# A minibinder for a bacterial MarR-type helix-turn-helix protein

The target is a bacterial HTH MarR-type domain-containing protein: MDYVAEGPFKSISILYRKSHIWLNNNCASYDLSAAQAVVILIICDYRSLTQDDITKRLSLDKSVIAKTVNKLEERGYLVRTTNAKDKRTYDISPTEKAWEIYPFIKEQVEACFQRMTHTMTDQEREEFRRLLQLAAEASIALDEE

The starting design is a 78-residue minibinder: MTLAERIERAGDADDAELFRSLAEEFAASLAARRAGGDSSEDDKEEDKAIFSVLQEFAFDTKNNEIIEAAMDVIEEFQ

Backbone model:
Amino acid sequence: MDYVAEGPFKSISILYRKSHIWLNNNCASYDLSAAQAVVILIICDYRSLTQDDITKRLSLDKSVIAKTVNKLEERGYLVRTTNAKDKRTYDISPTEKAWEIYPFIKEQVEACFQRMTHTMTDQEREEFRRLLQLAAEASIALDEE
Amino acid sequence: MTLAERIERAGDADDAELFRSLAEEFAASLAARRAGGDSSEDDKEEDKAIFSVLQEFAFDTKNNEIIEAAMDVIEEFQ
């Protein structure tokens, strides 16, 4: 029985489940979940951002992101500092521990993408990457503020 | 303990079988209530708390069976 309708929603669900499972398996040696790896990737890419910035970029419930950020802080991957312009917020920055694992995480995320696209040509894979990003950005923009 | 708290504890304990059982209990209850037409304000708040727990474990768990259990319920009602 179809859970919604055949087509892109089923494909998106499969991609979400399979990518998280694969990343969990491949980040296990560092005792990181897929989510934790993705958050480390984001904070290293942007160097400093607020928890709200992370929430917006991942488009998940604020409390879910808060819990993941707390786990990473407890494990030494990030630090919080009071934002100079808005004392009610915190800037989140990667630690040296995060930077040490960052190249590994980048490699695993790219490997995950290569795996999900292994039957595509290089041209198709790069077009798919571009179109995925376009759709995700548009979806976030619809829910902004 | 609320159902949300029971699901969270199952996920924290890495007990995928219990997690799935409780998530499915929620799904059956919600389906029945939606078929009946009305939910109380207390039911809506508890449902919200349960979905938040499911989203947490669909996102941040090392247990792949818990990911699947959470996603099954999320996709049924979202």

The site is mostly helical. One target helix presents S13, Y16, R17, H20, I21, N24 and N25. Beside it, target residues A35, L60 and V64 form a nonpolar patch, with polar and charged neighbours that include D31, S33, D61, K67 and K71. The binder meets this surface mainly through helix 3, helix 4 and the loop between them.

All structures and outcomes here are computed predictions, not experimental measurements. Each variant is made from the best design so far, called the parent, and compared with it.

## E75W

With E75W, the modelled interaction gets much weaker. In the parent, E75 on helix 4 forms a hydrogen bond to target S13 and a salt bridge with target R17. Tryptophan removes the charge and adds a bulky ring. Either change could matter, but the variant has no reliable bound structure to tell them apart.

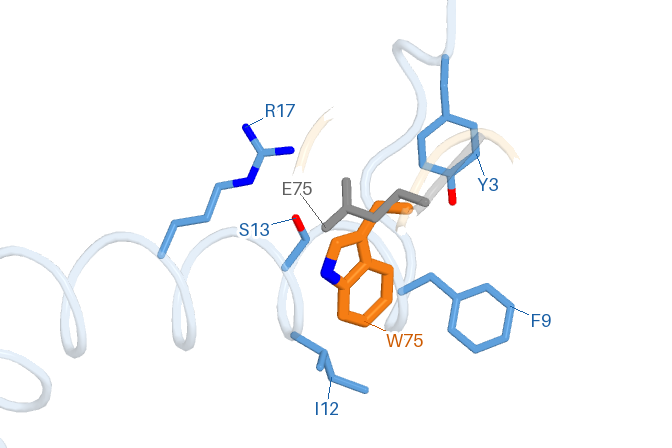
E75W, with the old side chain in gray, the new one in orange, and target residues including F9, S13 and R17 in blue. Here and below, any dashes link polar atoms that lie close in one sampled model; the text follows the consensus of the predictions, so the two can differ.

## K62M and M71Q

The variant carrying K62M and M71Q is predicted to bind worse. In the binder's loop, M62 still lies against target D31, L32 and S33, but lacks the lysine's salt bridge and hydrogen bond to D31. On helix 4, Q71 keeps the methionine's contact with target Y16 and loses the one with R17. Both positions give something up, so the cost cannot be assigned to either alone.

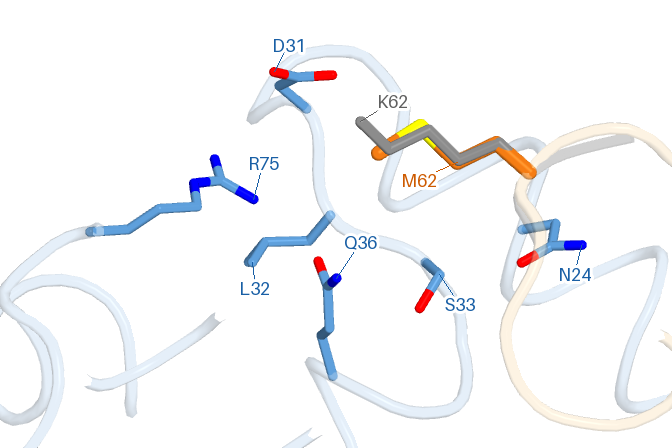
K62M beside target D31, L32, S33 and R75.

## N64D and E75L

Together, N64D and E75L leave predicted binding about the same, and the parent is retained. On helix 4, L75 rests against target S13 but cannot pair with target R17. Binder D64 trades the asparagine's hydrogen bonds to target N24 and N25 for its own salt bridge with R17. One reading is that the arginine gains one acidic partner as it loses another, although contacts shift elsewhere too.

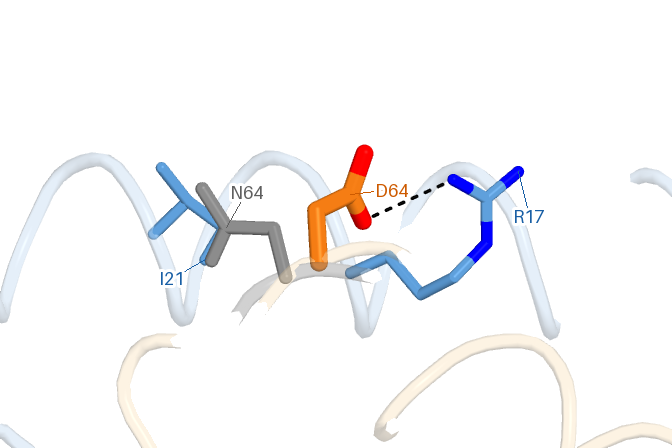
N64D with target R17 and I21, the old binder superimposed on the new pose.

## E75N

E75N weakens the modelled interaction. Asparagine can form hydrogen bonds, but it is neutral and shorter than glutamate, so it probably cannot reproduce the parent's links to target S13 and R17. The variant's position on the target is too uncertain to confirm this.

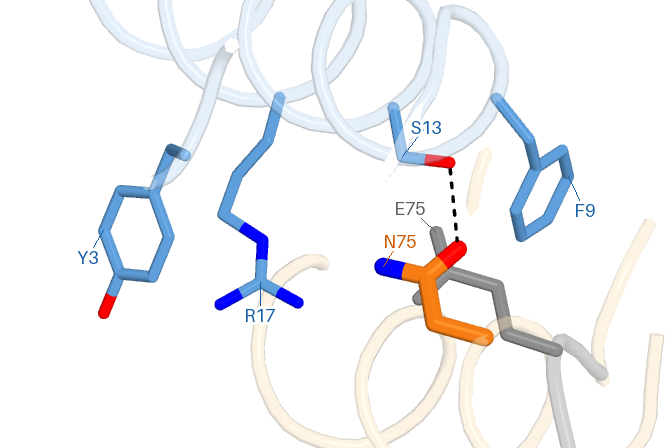
E75N near target F9, S13 and R17.

## N64Q

The N64Q variant is predicted to bind worse. The parent's N64 sits against target I21 and hydrogen-bonds to N24 and N25. Glutamine carries the same amide one carbon farther out, which may spoil that geometry, though no dependable complex emerges to show it.

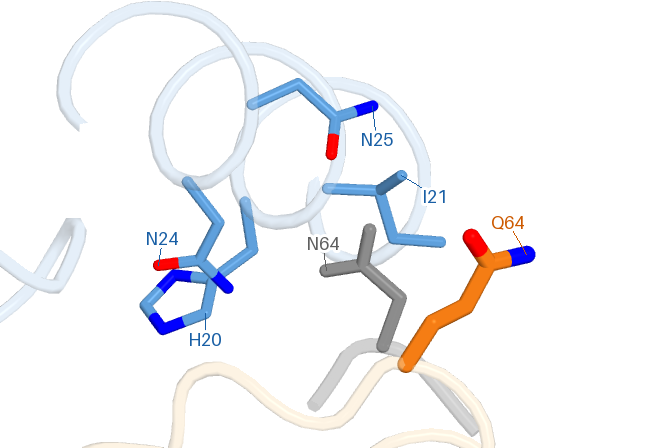
N64Q among target H20, I21, N24 and N25.

## M71W

M71W makes the modelled interaction weaker. The parent's flexible methionine fits against target Y16 and R17, whereas the variant cannot be placed with confidence. A broad, rigid indole may be unable to adapt to the same space.

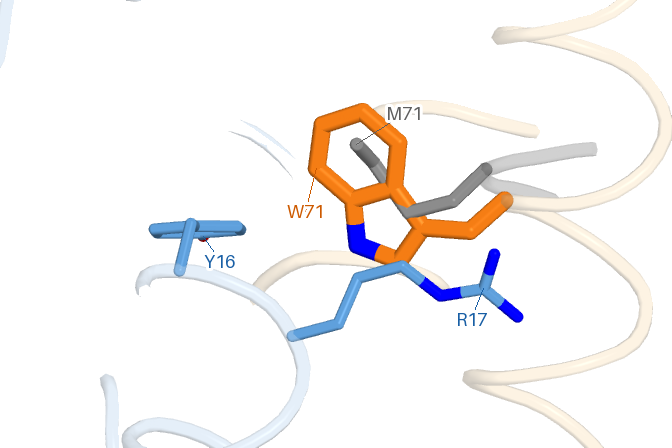
M71W next to target Y16 and R17.

## F59S

With F59S, the design is predicted to bind far worse. F59, on binder helix 3, covers target A35, L60, V64 and T68, and without it no clear binding mode is found. A small polar serine would leave this largely nonpolar surface uncovered, which suggests that burying it matters greatly.

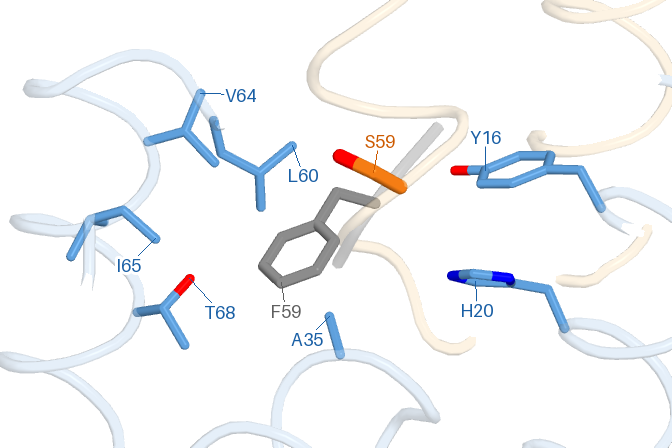
F59S with target residues including A35, L60, V64 and T68.

## A58T and E75S

Combining A58T with E75S gives a weaker modelled interaction. Serine lacks the charge and reach with which binder E75 engages target R17. Threonine adds a branched side chain on helix 3, where the parent's A58 makes a backbone hydrogen bond to target Y16. The bound arrangement is uncertain, and the two effects cannot be separated.

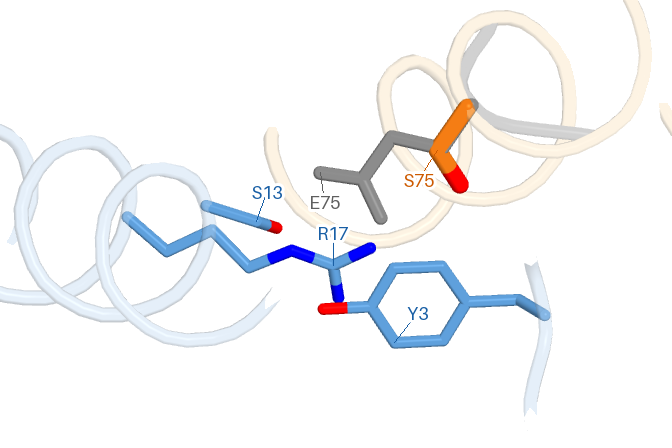
E75S with target Y3, S13 and R17, the variant superimposed on the parent's pose.

## S52I

The S52I variant is predicted to bind better. On helix 3, the serine's hydrogen bond to target S63 gives way to isoleucine packing against target D61, and binder D12 gains a salt bridge with target K67. A hydrogen bond that competes with water may be worth less than the surface a larger side chain covers, and isoleucine also tends to suit a helix better than serine. This variant becomes the parent.

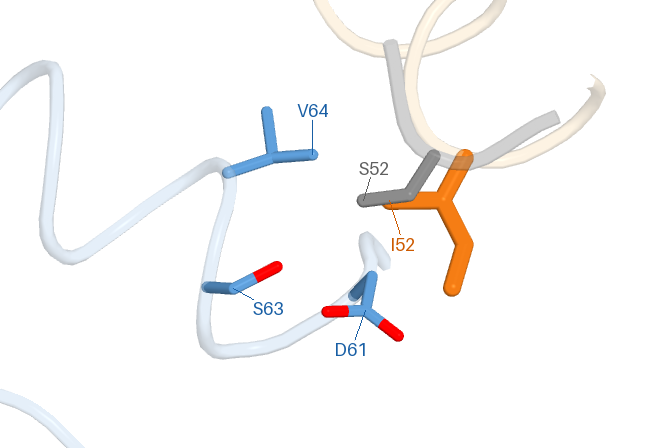
S52I beside target D61, S63 and V64.

## A58E and T61S

When A58E and T61S are made together, the modelled interaction gets much weaker. Both parent residues make backbone hydrogen bonds, A58 to target Y16 and the loop residue T61 to target N24. Glutamate may crowd a close approach, or serine may loosen the loop, but without a credible complex both ideas remain conjecture.

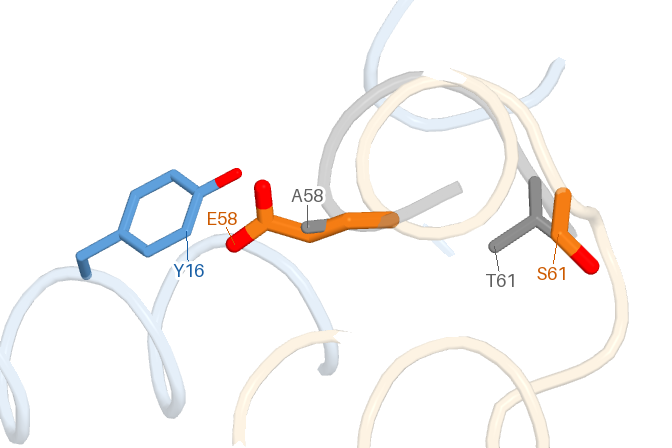
A58E and T61S with target Y16.

## D60Q

D60Q is predicted to worsen binding. From the binder's loop, D60 hydrogen-bonds to target S33, Q36 and T68 and forms a salt bridge with K71. Glutamine loses this whole network and simply leans on target V64. The salt bridges from binder E8 and D12 to target K67 also disappear. The short, charged carboxylate appears to match this cluster of donors in a way the longer amide does not.

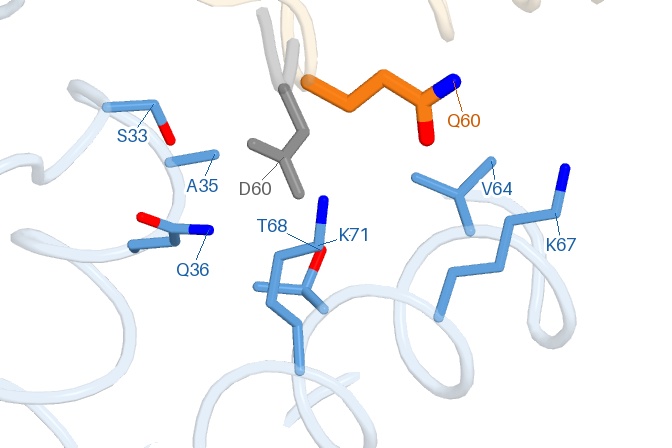
D60Q among target S33, Q36, V64, T68 and K71.

## N63F

N63F greatly weakens the modelled interaction. The parent's N63 lies in the loop and has no persistent contact with the target, and the variant has no well-defined placement, so contacts do not explain the result. Asparagine readily adopts unusual backbone angles and may help shape the turn.

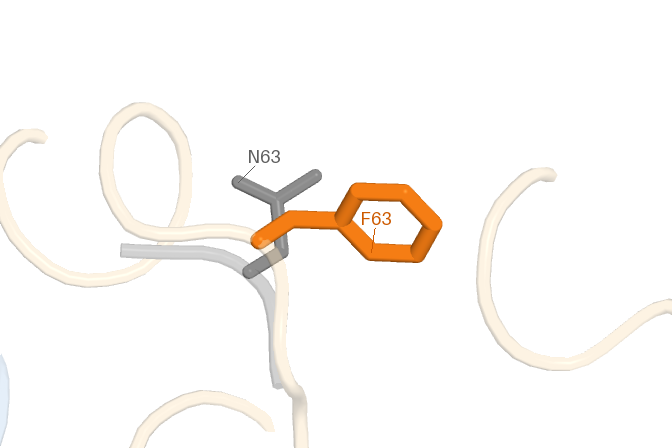
N63F, with no target residue near enough to be drawn.

## E56K

The design with E56K is predicted to bind worse. Lysine on helix 3 still packs against target V64 and K67, but the glutamate's salt bridge with K67 is replaced by two neighbouring positive charges. Binder E8 loses its bridge to K67 as well. Since this residue's packing survives, repulsion is the likely cause.

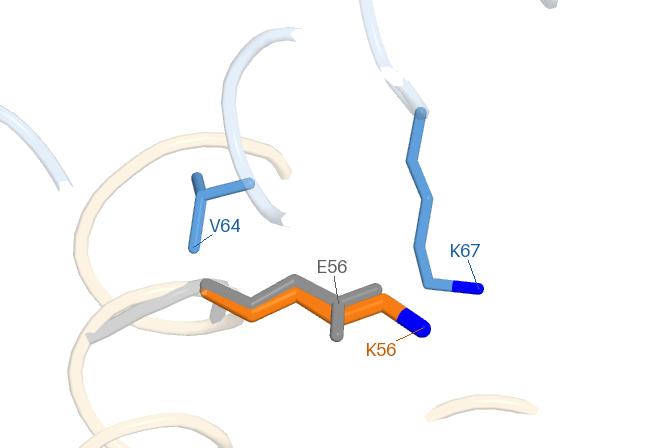
E56K facing target V64 and K67.

## F59P

With F59P, predicted binding becomes far weaker. In the current parent, F59 contacts target A35, L58, L60 and I65. Proline removes the aromatic ring and may also distort the end of helix 3. As with serine here, no trustworthy complex results, consistent with a need to fill the nonpolar patch.

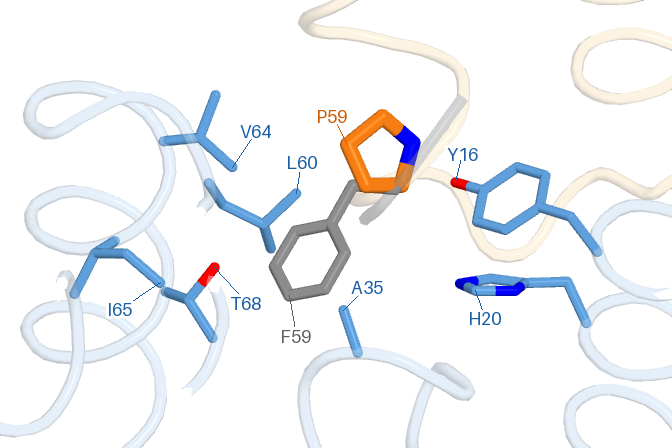
F59P with target residues including A35, L60, V64 and I65.

## Q78M

Q78M leaves the modelled interaction essentially unchanged and is not carried forward. The binder's terminal glutamine only grazes target F9, and methionine finds no lasting contact. A nonpolar side chain presumably adds little unless it is held against the target.

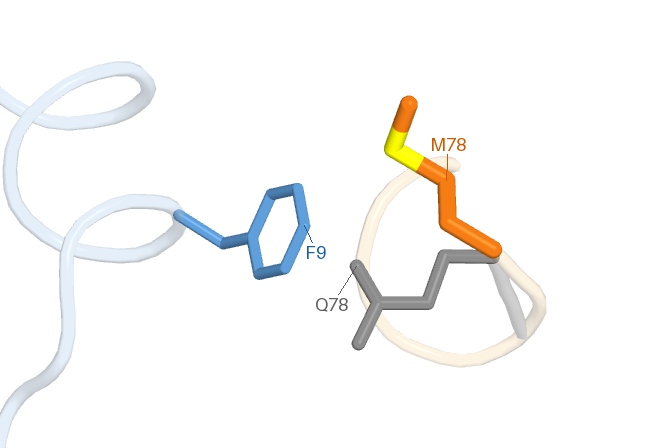
Q78M near target F9.

## M71P

The M71P variant is predicted to bind far worse. The methionine that lies against target Y16 and R17 is replaced by a residue unable to donate a helical backbone hydrogen bond. No bound structure can be assigned reliably, but a disturbed helix 4 could also displace binder E68, D72 and E75, the acidic partners of target R17.

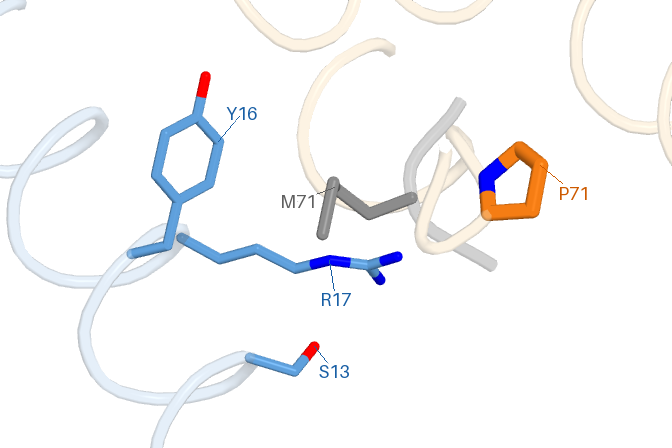
M71P beside target S13, Y16 and R17.

## I67F

With I67F, the modelled interaction gets stronger. Isoleucine on helix 4 only brushes target H20 and N24, whereas phenylalanine lies against Y16, R17, H20 and I21. The ring seems to fill underused space along the target helix. That apparently outweighs several lost contacts, including those of binder D12 with target K67 and binder M71 with target R17. I67F joins S52I in the parent.

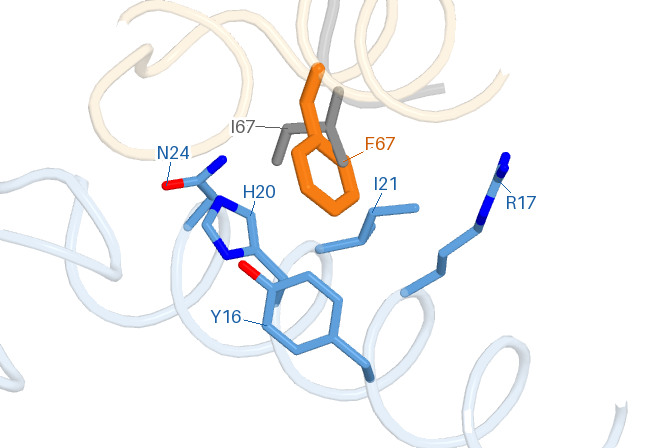
I67F with target Y16, R17, H20, I21 and N24.

## E56Y and K62M

The variant combining E56Y and K62M is predicted to bind better. On helix 3, Y56 gives up the salt bridge with target K67, keeps the packing against V64 and K67, and adds a hydrogen bond to K71. In the loop, M62 loses the polar links to target D31 but extends its packing to A28, and it no longer places a positive charge near target R75. Binder Q55 also gains contacts with target L60 and the backbone of D61.

K62M appeared earlier beside M71Q with the opposite outcome, but neither pairing isolates it, so the gain belongs to the two mutations jointly. Both are carried into the parent.

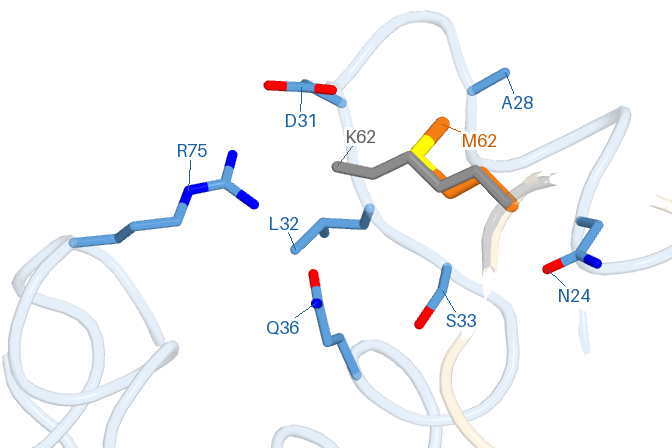
K62M among target A28, D31, L32, S33 and R75.

## A58Y

A58Y makes the modelled interaction weaker. Where alanine contributes a backbone hydrogen bond to target Y16, tyrosine packs against Y16 and L60. Binder M71 regains contact with target R17, while binder M62 loses target A28. The contacts alone do not explain the decline, though a large ring here may shift the binder's seating. The parent stays as it is.

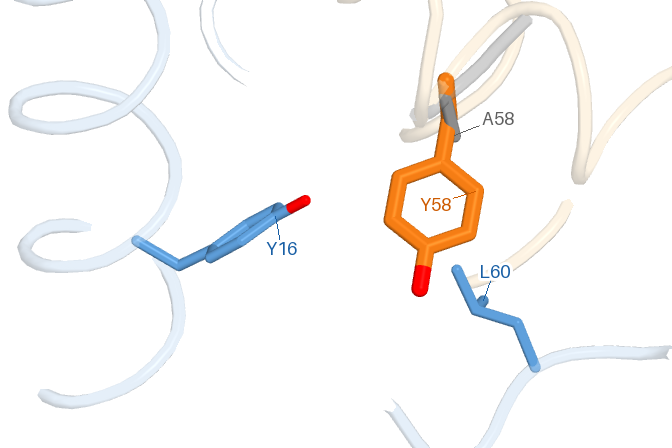
A58Y next to target Y16 and L60.

## The resulting design

The best design carries S52I, E56Y, K62M and I67F and is predicted to bind far better than the starting design, with a confidently modelled interface.

Its sequence is: MTLAERIERAGDADDAELFRSLAEEFAASLAARRAGGDSSEDDKEEDKAIFIVLQYFAFDTMNNEIFEAAMDVIEEFQ

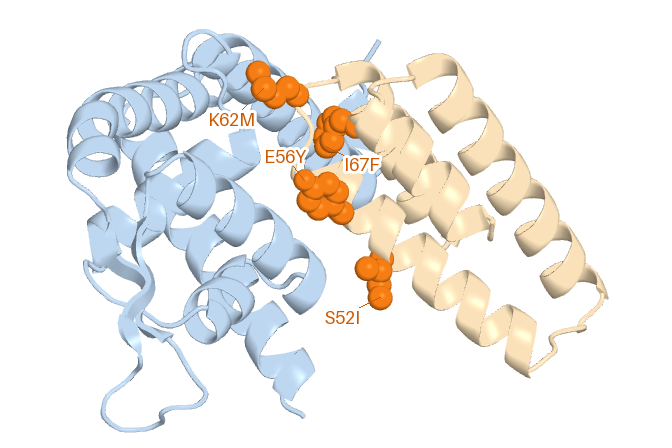
The whole complex, with the target in pale blue, the binder in pale orange and the side chains that differ from the start as orange spheres.

## What this target wants from a binder

The predictions favor aromatic packing supported by short, well-placed polar groups. Binder F59 covers the target patch around A35, L60 and V64, and binder F67 lies along the target helix from Y16 to I21. Binder D60 engages target S33, Q36, T68 and K71, while binder N64 meets target N24 and N25. Glutamine is a poor substitute for either. Target R17 is met by the acidic binder residues E68, D72 and E75, and losing E75 is tolerated only in the variant that has leucine there and a new acid at position 64.

Around this core, the predictions favor isoleucine at binder position 52, and tyrosine at 56 together with methionine at 62. They support keeping a flexible methionine at 71 and asparagine at 63. Alanine at 58 also looks preferable, since every variant with a larger residue there fares worse, although only tyrosine is tested alone.

They disfavor a positive charge facing target K67, tryptophan at binder position 71 or 75, proline at 59 or 71, and loss of the aromatic ring at 59.